# Reshaping a nanobody against a transglycosylase SLT domain

Our target is a transglycosylase SLT domain-containing protein from Candidatus Moranbacteria.

Target sequence: MEEAVEFASEKTGVRKDFLMGMLVVESDLGRNTGQCSYREVEEGAERAYQNGQLSQRAYNTFIERREKIKGIAEKIGRDYEEVRVSCNPSRYAGTGGAMGIPQFMPDTWLLFEDKIGELVGKDNPDPWVVKDGVVAMALLLSDTPGVTKHNYYAERNAAKMYLSGTTSWQYDWYANQILYWASNYRRLLG

Starting nanobody, numbered sequentially: QVQLQESGGGLVQAGGSLRLSCAASGRTDGIKFMGWFRQAPGKEREFVATVHSRISTPVYADFVKGRFTLSRDNAKNMVYLQMNSLKPEDTAVYYCGALEPYPYGNHRSATVYWGQGTQVTVSS

This is the structural model for those sequences.
């Protein structure tokens, strides 16, 4: 974990401790890349759609994402039904399926896949490989202006963007969790 | 859906203590954070304390300075805020909050559930 964070920090300019805080909160330092198999996600999505809990638009998005994760899994030699992903939410505005170390949806992974591969030296980077996933996380965070200059407010905004795609005050407590653990993660290392 | 119910607010003299409780009901499996915000008259709602569903160490706003302790009972879906050494500036409506991440569009998003709030008044 720490070696991957050093590598990603050097390659992207994202602050090492900020990456550590993100990894604590998002994946328990890589120990939790999702509580569900993708099989569970797809079975739950089908039931939710049949029961009127998942809209036609959200179901169509799920179908598109399923094709994307199939392609990603095939390229890295994984069974797409068995990979560990985020579970379906209690409110079916969408489905689960956030992949691996960075907890990226398949769409987001594909946006960064070529750049991740370039930085890690692979044709087919893997969301469930620690180094590849940490580089992916760092790349997304670096898209927020000021993050690579280690600006406090930029890091807060990048965290909220990572969670929700917005910087709304409603997500301040997520940013506060991230920055707290950025300063305190060593307490979890034993 | 998730519903939050606060209790334990009231009037207390400066230096006193109160314990706030928040009960979560409904589909709570997806809740990643629970915690407390507060809003004083004429001010914006501000963060007080939060705890992650899997990391037992709470995170506090700087103004807390060890006066408040957040705890969570996962079996009962309860969070508590023990407030000691209360000051007049702690007077506010205290809101329990819960955050559930979910995918939306090209990104994740999150739903924040709020309780109705409980009034804490600290007299000088």
């Amino acid at each position: 974990m720490e070696e991957a964070v050093e590598f990603a920090s050097e390659k992207t300019g994202v602050r090492k401790d900020f990456l550590m805080g993100m990894l604590v909160v998002e994946s328990d330092l890589g120990r939790n890349t999702g509580q569900c198999s993708y099989r569970e996600v797809e079975e739950g999505a089908e039931r939710a759609y049949q029961n009127g809990q998942l809209s036609q638009r959200a179901y169509n998005t799920f179908i598109e994402r399923r094709e994307k994760i199939k392609g990603i899994a095939e390229k890295i030699g994984r069974d797409y039904e068995e990979v560990r992903v985020s579970c379906n939410p209690s409110r079916y505005a969408g489905t689960g399926g956030a992949m691996g170390i960075p907890q990226f949806m398949p769409d987001t992974w594909l946006l960064f896949e070529d750049k991740i591969g370039e930085l890690v030296g692979k044709d087919n980077p893997d969301p469930w490989v620690v180094k590849d996933g940490v580089v992916a996380m760092a790349l997304l965070l670096s898209d927020t202006p000021g993050v690579t200059k280690h600006n406090y407010y930029a890091e807060r905004n990048a965290a909220k963007m990572y969670l929700s795609g917005t910087t709304s005050w409603q997500y301040d407590w997520y940013a506060n969790q991230i920055l707290y653990w950025a300063s305190n993660y060593r307490r979890l290392l034993g | 859906q998730v519903q939050l119910q606060e209790s334990g607010g009231g009037l207390v003299q400066a230096g006193g203590s109160l314990r706030l409780s928040c009960a979560a009901s409904g589909r709570t499996d997806g809740i990643k954070f629970m915690g407390w915000f507060r809003q004083a008259p004429g001010k914006e709602r501000e963060f007080v304390a939060t705890v992650h569903s899997r990391i037992s160490t709470p995170v506090y706003a700087d103004f807390v300075k060890g006066r408040f302790t957040l705890s969570r009972d996962n079996a009962k879906n309860m969070v508590y805020l023990q407030m000691n050494s209360l000051k007049p500036e702690d007077t506010a409506v205290y809101y329990c909050g819960a955050l559930e991440p979910y995918p939306y569009g090209n990104h994740r998003s999150a739903t924040v559930y709020w309780g109705q709030g409980t009034q804490v008044t600290v007299s000088s």

Every structure and outcome we discuss is computed, and none is measured.

## P103→F and Y104→H

We begin in the binder's CDR3, where P103 rests on target T95, G96 and M105, and Y104 grazes target R65. In this model, P103→F with Y104→H appears to improve binding, so this variant becomes the parent, the design we build on.

F103 packs against target A98 and M105 and forms a backbone hydrogen bond with T95, while H104 only brushes target A93. Phenylalanine offers a broad ring and the backbone NH that proline lacks. That may explain the gain, though we cannot separate the two changes.

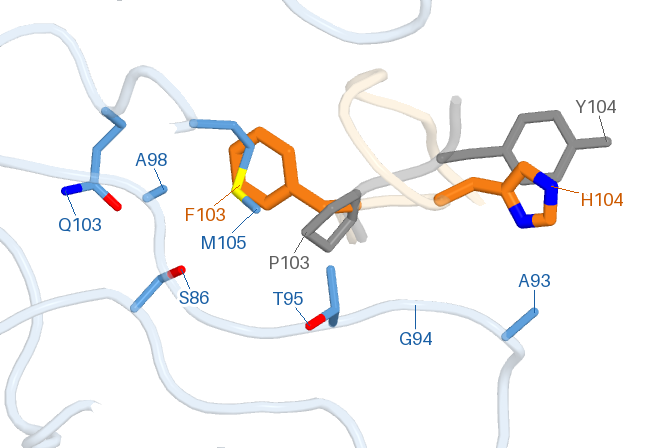
P103→F and Y104→H near target T95, A98 and M105, with old side chains gray, new ones orange and target residues blue. Dashes in these pictures mark polar contacts in a single prediction; some don't hold up in repeat predictions, and the text doesn't count them.

## F103→M

Now we take that same phenylalanine, with its hold on target T95, A98 and M105, and try methionine. Relative to the parent, F103→M is likely detrimental to binding, so F103 stays.

Methionine still touches T95 and M105, but the A98 contact and the hydrogen bond disappear. Perhaps the rigid ring seats the backbone better than a flexible chain can.

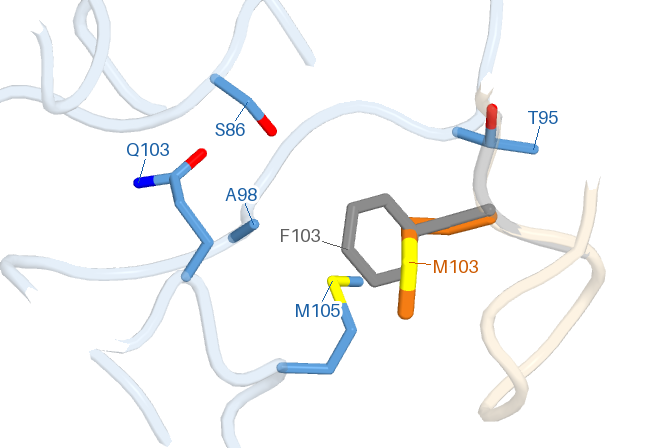
F103→M beside target T95, A98 and M105.

## T50→V and R54→S

In the binder's CDR2, T50 lies against target W173 and Q177, and R54 barely reaches target N32. Following T50→V and R54→S, the target is predicted to be bound less well, and we keep the parent.

V50 retains both neighbors and adds a backbone hydrogen bond to Q177, while S54 skims target D28. Binder V112 loses touch with W173, but the contacts offer no clear explanation.

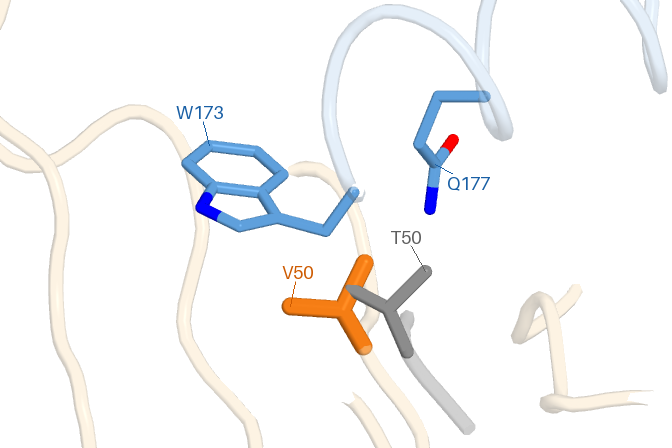
T50→V beside target W173 and Q177.

## T50→K and T57→N

Here binder T50, still against target W173 and Q177, changes along with CDR2's T57, which packs on target W181. In this model, T50→K with T57→N appears to leave binding far worse, and we drop both.

The variant has no reliable docked position, so we have no new contacts to read. A long, charged lysine may fit poorly against W173, but the asparagine could also be responsible.

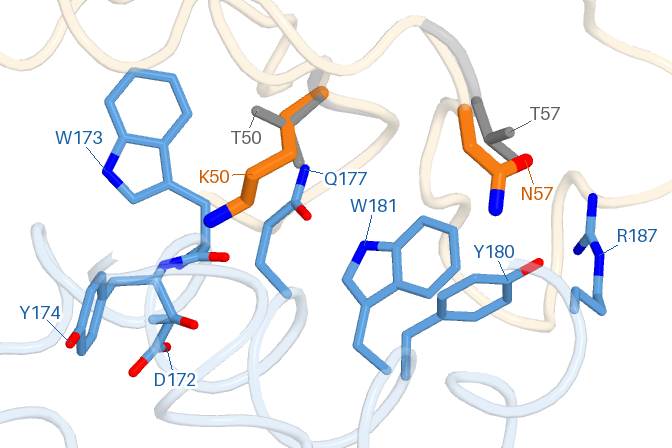
T50→K and T57→N laid onto the parent's pose, near target W173, Q177 and W181.

## R27→Y

In the binder's CDR1, R27 hydrogen-bonds to target S90 and lies against R91, another positive charge. R27→Y is likely about neutral for binding, so the parent stands.

Tyrosine packs on S90 and removes the charge repulsion. Binder D29 and Y113 gain hydrogen bonds, while F103 loses its bond to target T95. These shifts may simply cancel.

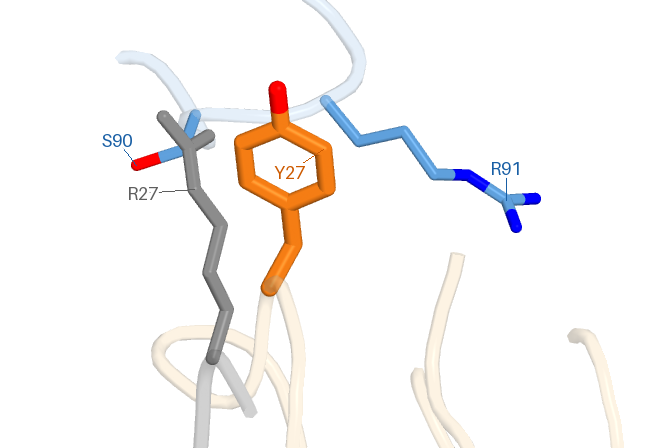
R27→Y beside target S90 and R91.

## F33→L

Also in CDR1, binder F33 contacts target V25, Y174 and Q177. Following F33→L, we expect the target to be bound better, and this variant becomes the parent.

Leucine gives up V25, keeps Y174 and Q177, and picks up W173. Elsewhere, binder I55 reaches target L188. A smaller, branched hydrophobic side chain seems to nestle better against this aromatic helix.

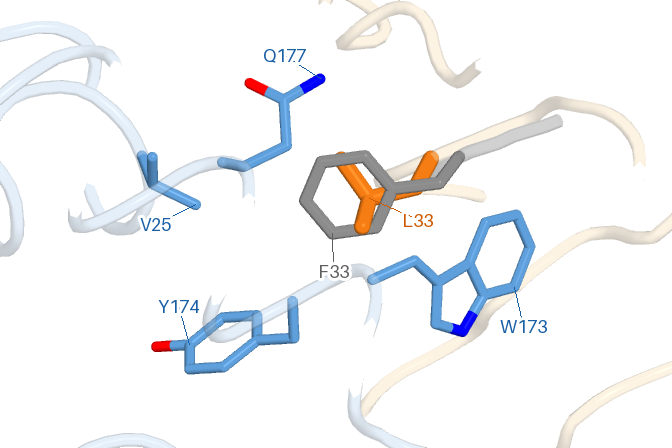
F33→L among target V25, W173, Y174 and Q177.

## Y113→K

At the end of CDR3, binder Y113 hydrogen-bonds to target S90. In this model, Y113→K appears to weaken binding, so we keep tyrosine.

Lysine finds no lasting partner. The lost bond is a plausible cause, and a positive charge may also be unwelcome near target R91.

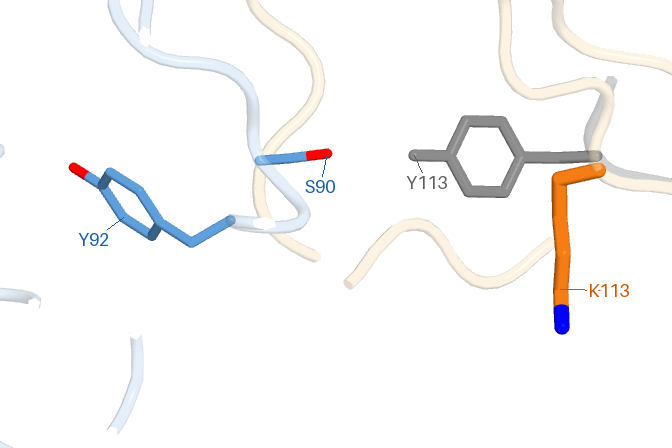
Y113→K near target S90 and Y92.

## G35→L

Binder G35, in CDR1, has no side chain and hardly touches target W173. Relative to the parent, G35→L is likely very detrimental to binding, and we leave it behind.

Leucine does pack on W173, but the binder's framework residues F37 and R45 lose target W169, and binder K32 loses its hydrogen bond to target V25. The added bulk probably wedges the surfaces apart, so one new contact comes at the expense of its neighbors.

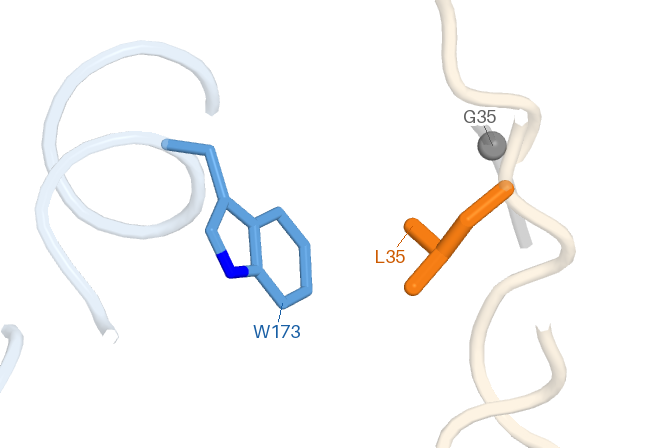
G35→L beside target W173.

## A98→L and L99→V

At the base of the binder's CDR3, A98 grazes target W173, and L99 spans target L163 and W173. Following A98→L and L99→V, the target is predicted to be bound far less well, so the parent stays.

L98 gains no real contact, and V99 keeps W173 but loses L163. Valine may be too short to bridge them, or the larger residue at 98 may crowd the loop.

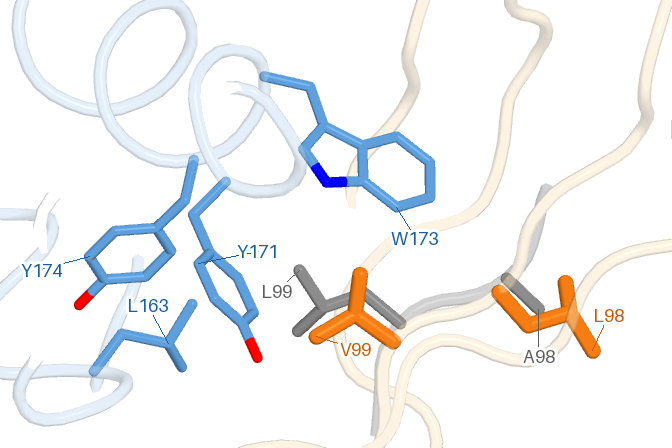
A98→L and L99→V near target L163 and W173.

## I55→L and S109→V

Binder I55, in CDR2, packs against target V24, W181 and L188. In CDR3, S109 lightly touches target L163, S164 and Y171. In this model, I55→L with S109→V appears to strengthen binding, and we carry both forward.

L55 trades L188 for V25, while V109 remains marginal. Binder R54 now hydrogen-bonds to the target backbone at V24 and V25, as binder K32 lets go of that stretch, and binder L99 gains target Y171. A better-seated CDR2 could explain the gain, though neither change is tested alone.

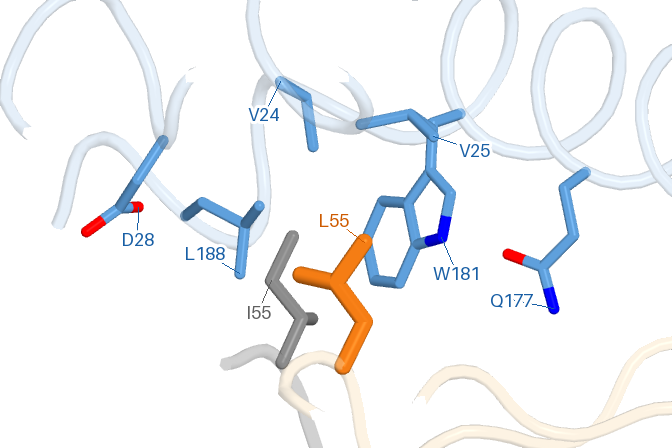
I55→L among target V24, V25, W181 and L188.

## L33→G and G35→F

Back in the binder's CDR1, L33 contacts target W173, Y174 and Q177, while G35 just grazes W173. Relative to the parent, L33→G with G35→F is likely detrimental to binding, so we keep neither.

F35 packs on W173, but G33 gives up Y174 and Q177, and binder P101 loses target L163. Moving the bulk from 33 to 35 apparently fails to replace what leucine provides.

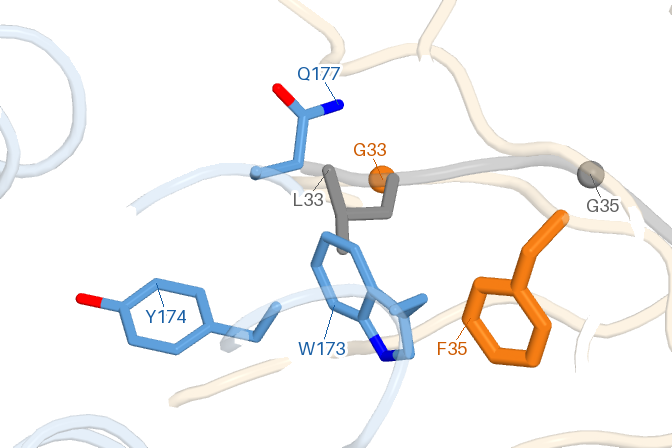
L33→G and G35→F near target W173, Y174 and Q177.

## R54→I and T57→M

In the parent's CDR2, R54 bonds to the target backbone at V24 and V25 and forms a salt bridge with D28. Binder T57 packs on target Y180 and W181 and hydrogen-bonds to R187. Following R54→I and T57→M, we expect weaker binding, and the parent stands.

I54 rests on target N32, and M57 keeps only W181. Neither hydrophobic side chain replaces the polar bonds, which probably accounts for the loss.

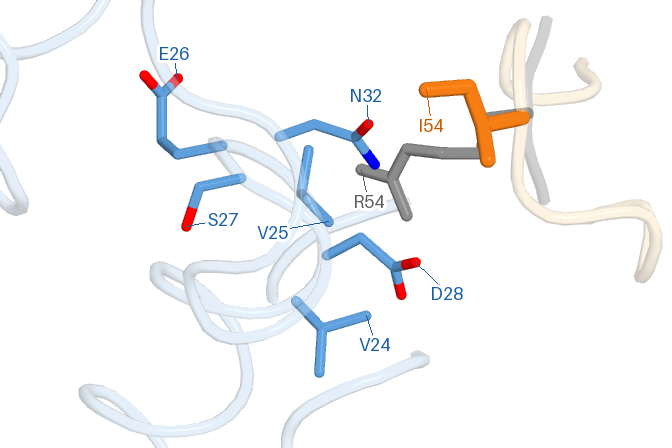
R54→I near target V24, V25, D28 and N32.

## T57→L and N106→R

Binder T57, with its contacts to target Y180, W181 and R187, now changes alongside CDR3's N106, which hydrogen-bonds to target D107. In this model, T57→L with N106→R appears to make binding far worse, so both are dropped.

L57 touches only W181, and binder R54 loses its backbone bonds to the target. R106 lies against D107 without forming a salt bridge. Opposite charges evidently need the right geometry too, and the short polar residues may supply a better fit.

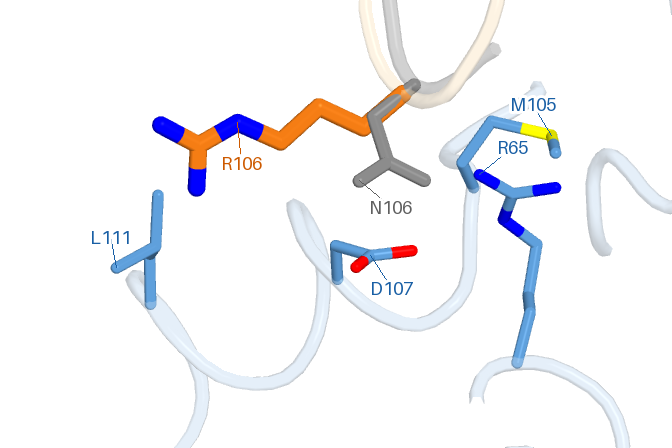
N106→R near target R65, M105 and D107.

## Y102→W and A110→I

In the binder's CDR3, Y102 skims target P89, A93 and G94. Binder A110 packs on target L163 and Y171, with a backbone hydrogen bond to Y171. Y102→W with A110→I is likely very detrimental to binding, and the parent remains.

W102 packs on target A93 and T95, and I110 adds S164 but loses the hydrogen bond. Binder L99 and P101 both lose L163, suggesting that the extra bulk displaces the loop.

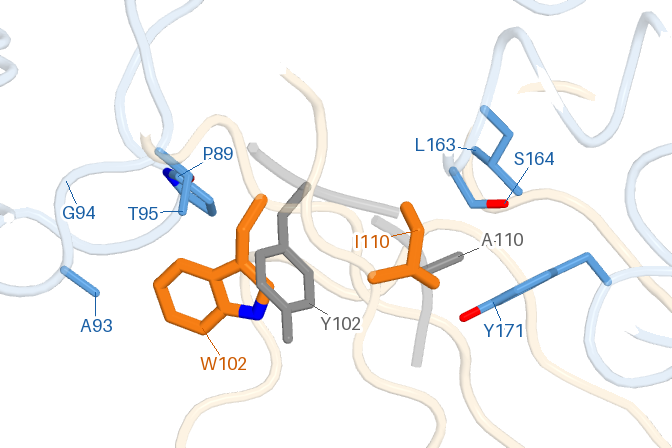
Y102→W and A110→I near target A93, T95, L163 and Y171.

## R108→N and A110→S

Binder R108, in CDR3, forms a salt bridge with target E26 and packs on L163, while A110 holds target L163 and Y171. Following R108→N and A110→S, the target is predicted to be bound far less well, so we keep the parent.

S110 preserves alanine's contacts and adds a hydrogen bond to L163's backbone. N108 barely reaches target S164 and G165. The lost salt bridge is the likelier cause, though the pairing prevents us from isolating it.

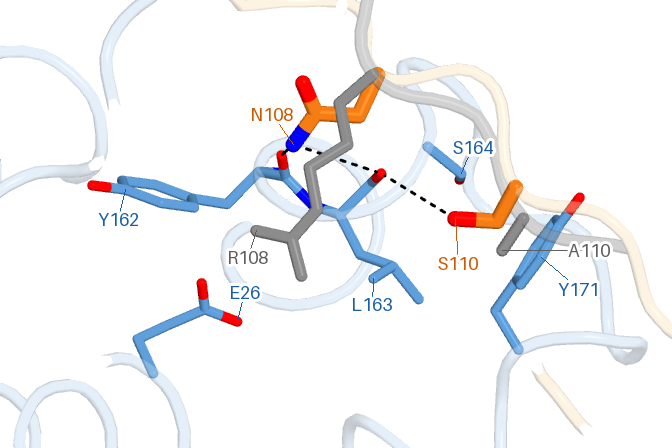
R108→N and A110→S near target E26, L163 and Y171.

## The resulting design

Our best design is the I55→L and S109→V variant, which also carries P103→F, Y104→H and F33→L. It has a confidently modelled interface and is predicted to bind far better than the starting nanobody.

Final sequence: QVQLQESGGGLVQAGGSLRLSCAASGRTDGIKLMGWFRQAPGKEREFVATVHSRLSTPVYADFVKGRFTLSRDNAKNMVYLQMNSLKPEDTAVYYCGALEPYFHGNHRVATVYWGQGTQVTVSS

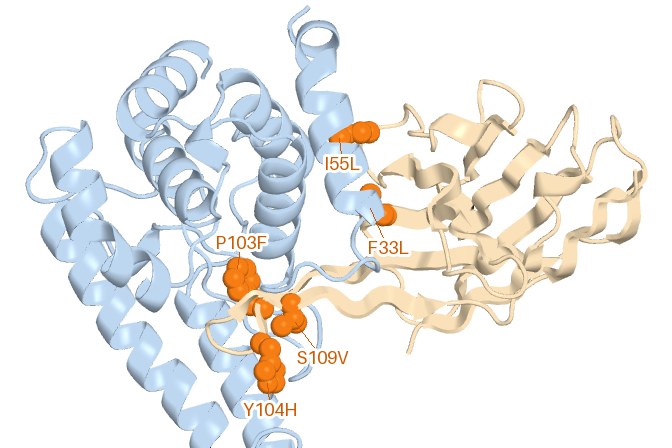
The final complex, with the target pale blue, the binder pale orange and side chains that differ from the start as orange spheres.

## What this target wants

The predictions favor close hydrophobic packing around target L163, W169, Y171 and W173. The binder supplies it through leucines at 33 and 99, P101, V112 and framework residues F37, R45, F47 and W114. On either side, they favor binder L55 against target V24, V25 and W181, and an aromatic ring at 103 against target A98 and M105.

They also favor keeping the polar partners: binder R54 for target D28 and the nearby backbone, R108 for E26, T57 for R187, and N106 for D107. The evidence for these comes from paired changes, so it is less certain.

Finally, the predictions favor glycine at binder position 35, alanines at 98 and 110, threonine at 50 and tyrosine over lysine at 113. Above all, they argue against adding bulk where the surfaces already meet, or trading a well-placed polar bond for hydrophobic contact alone.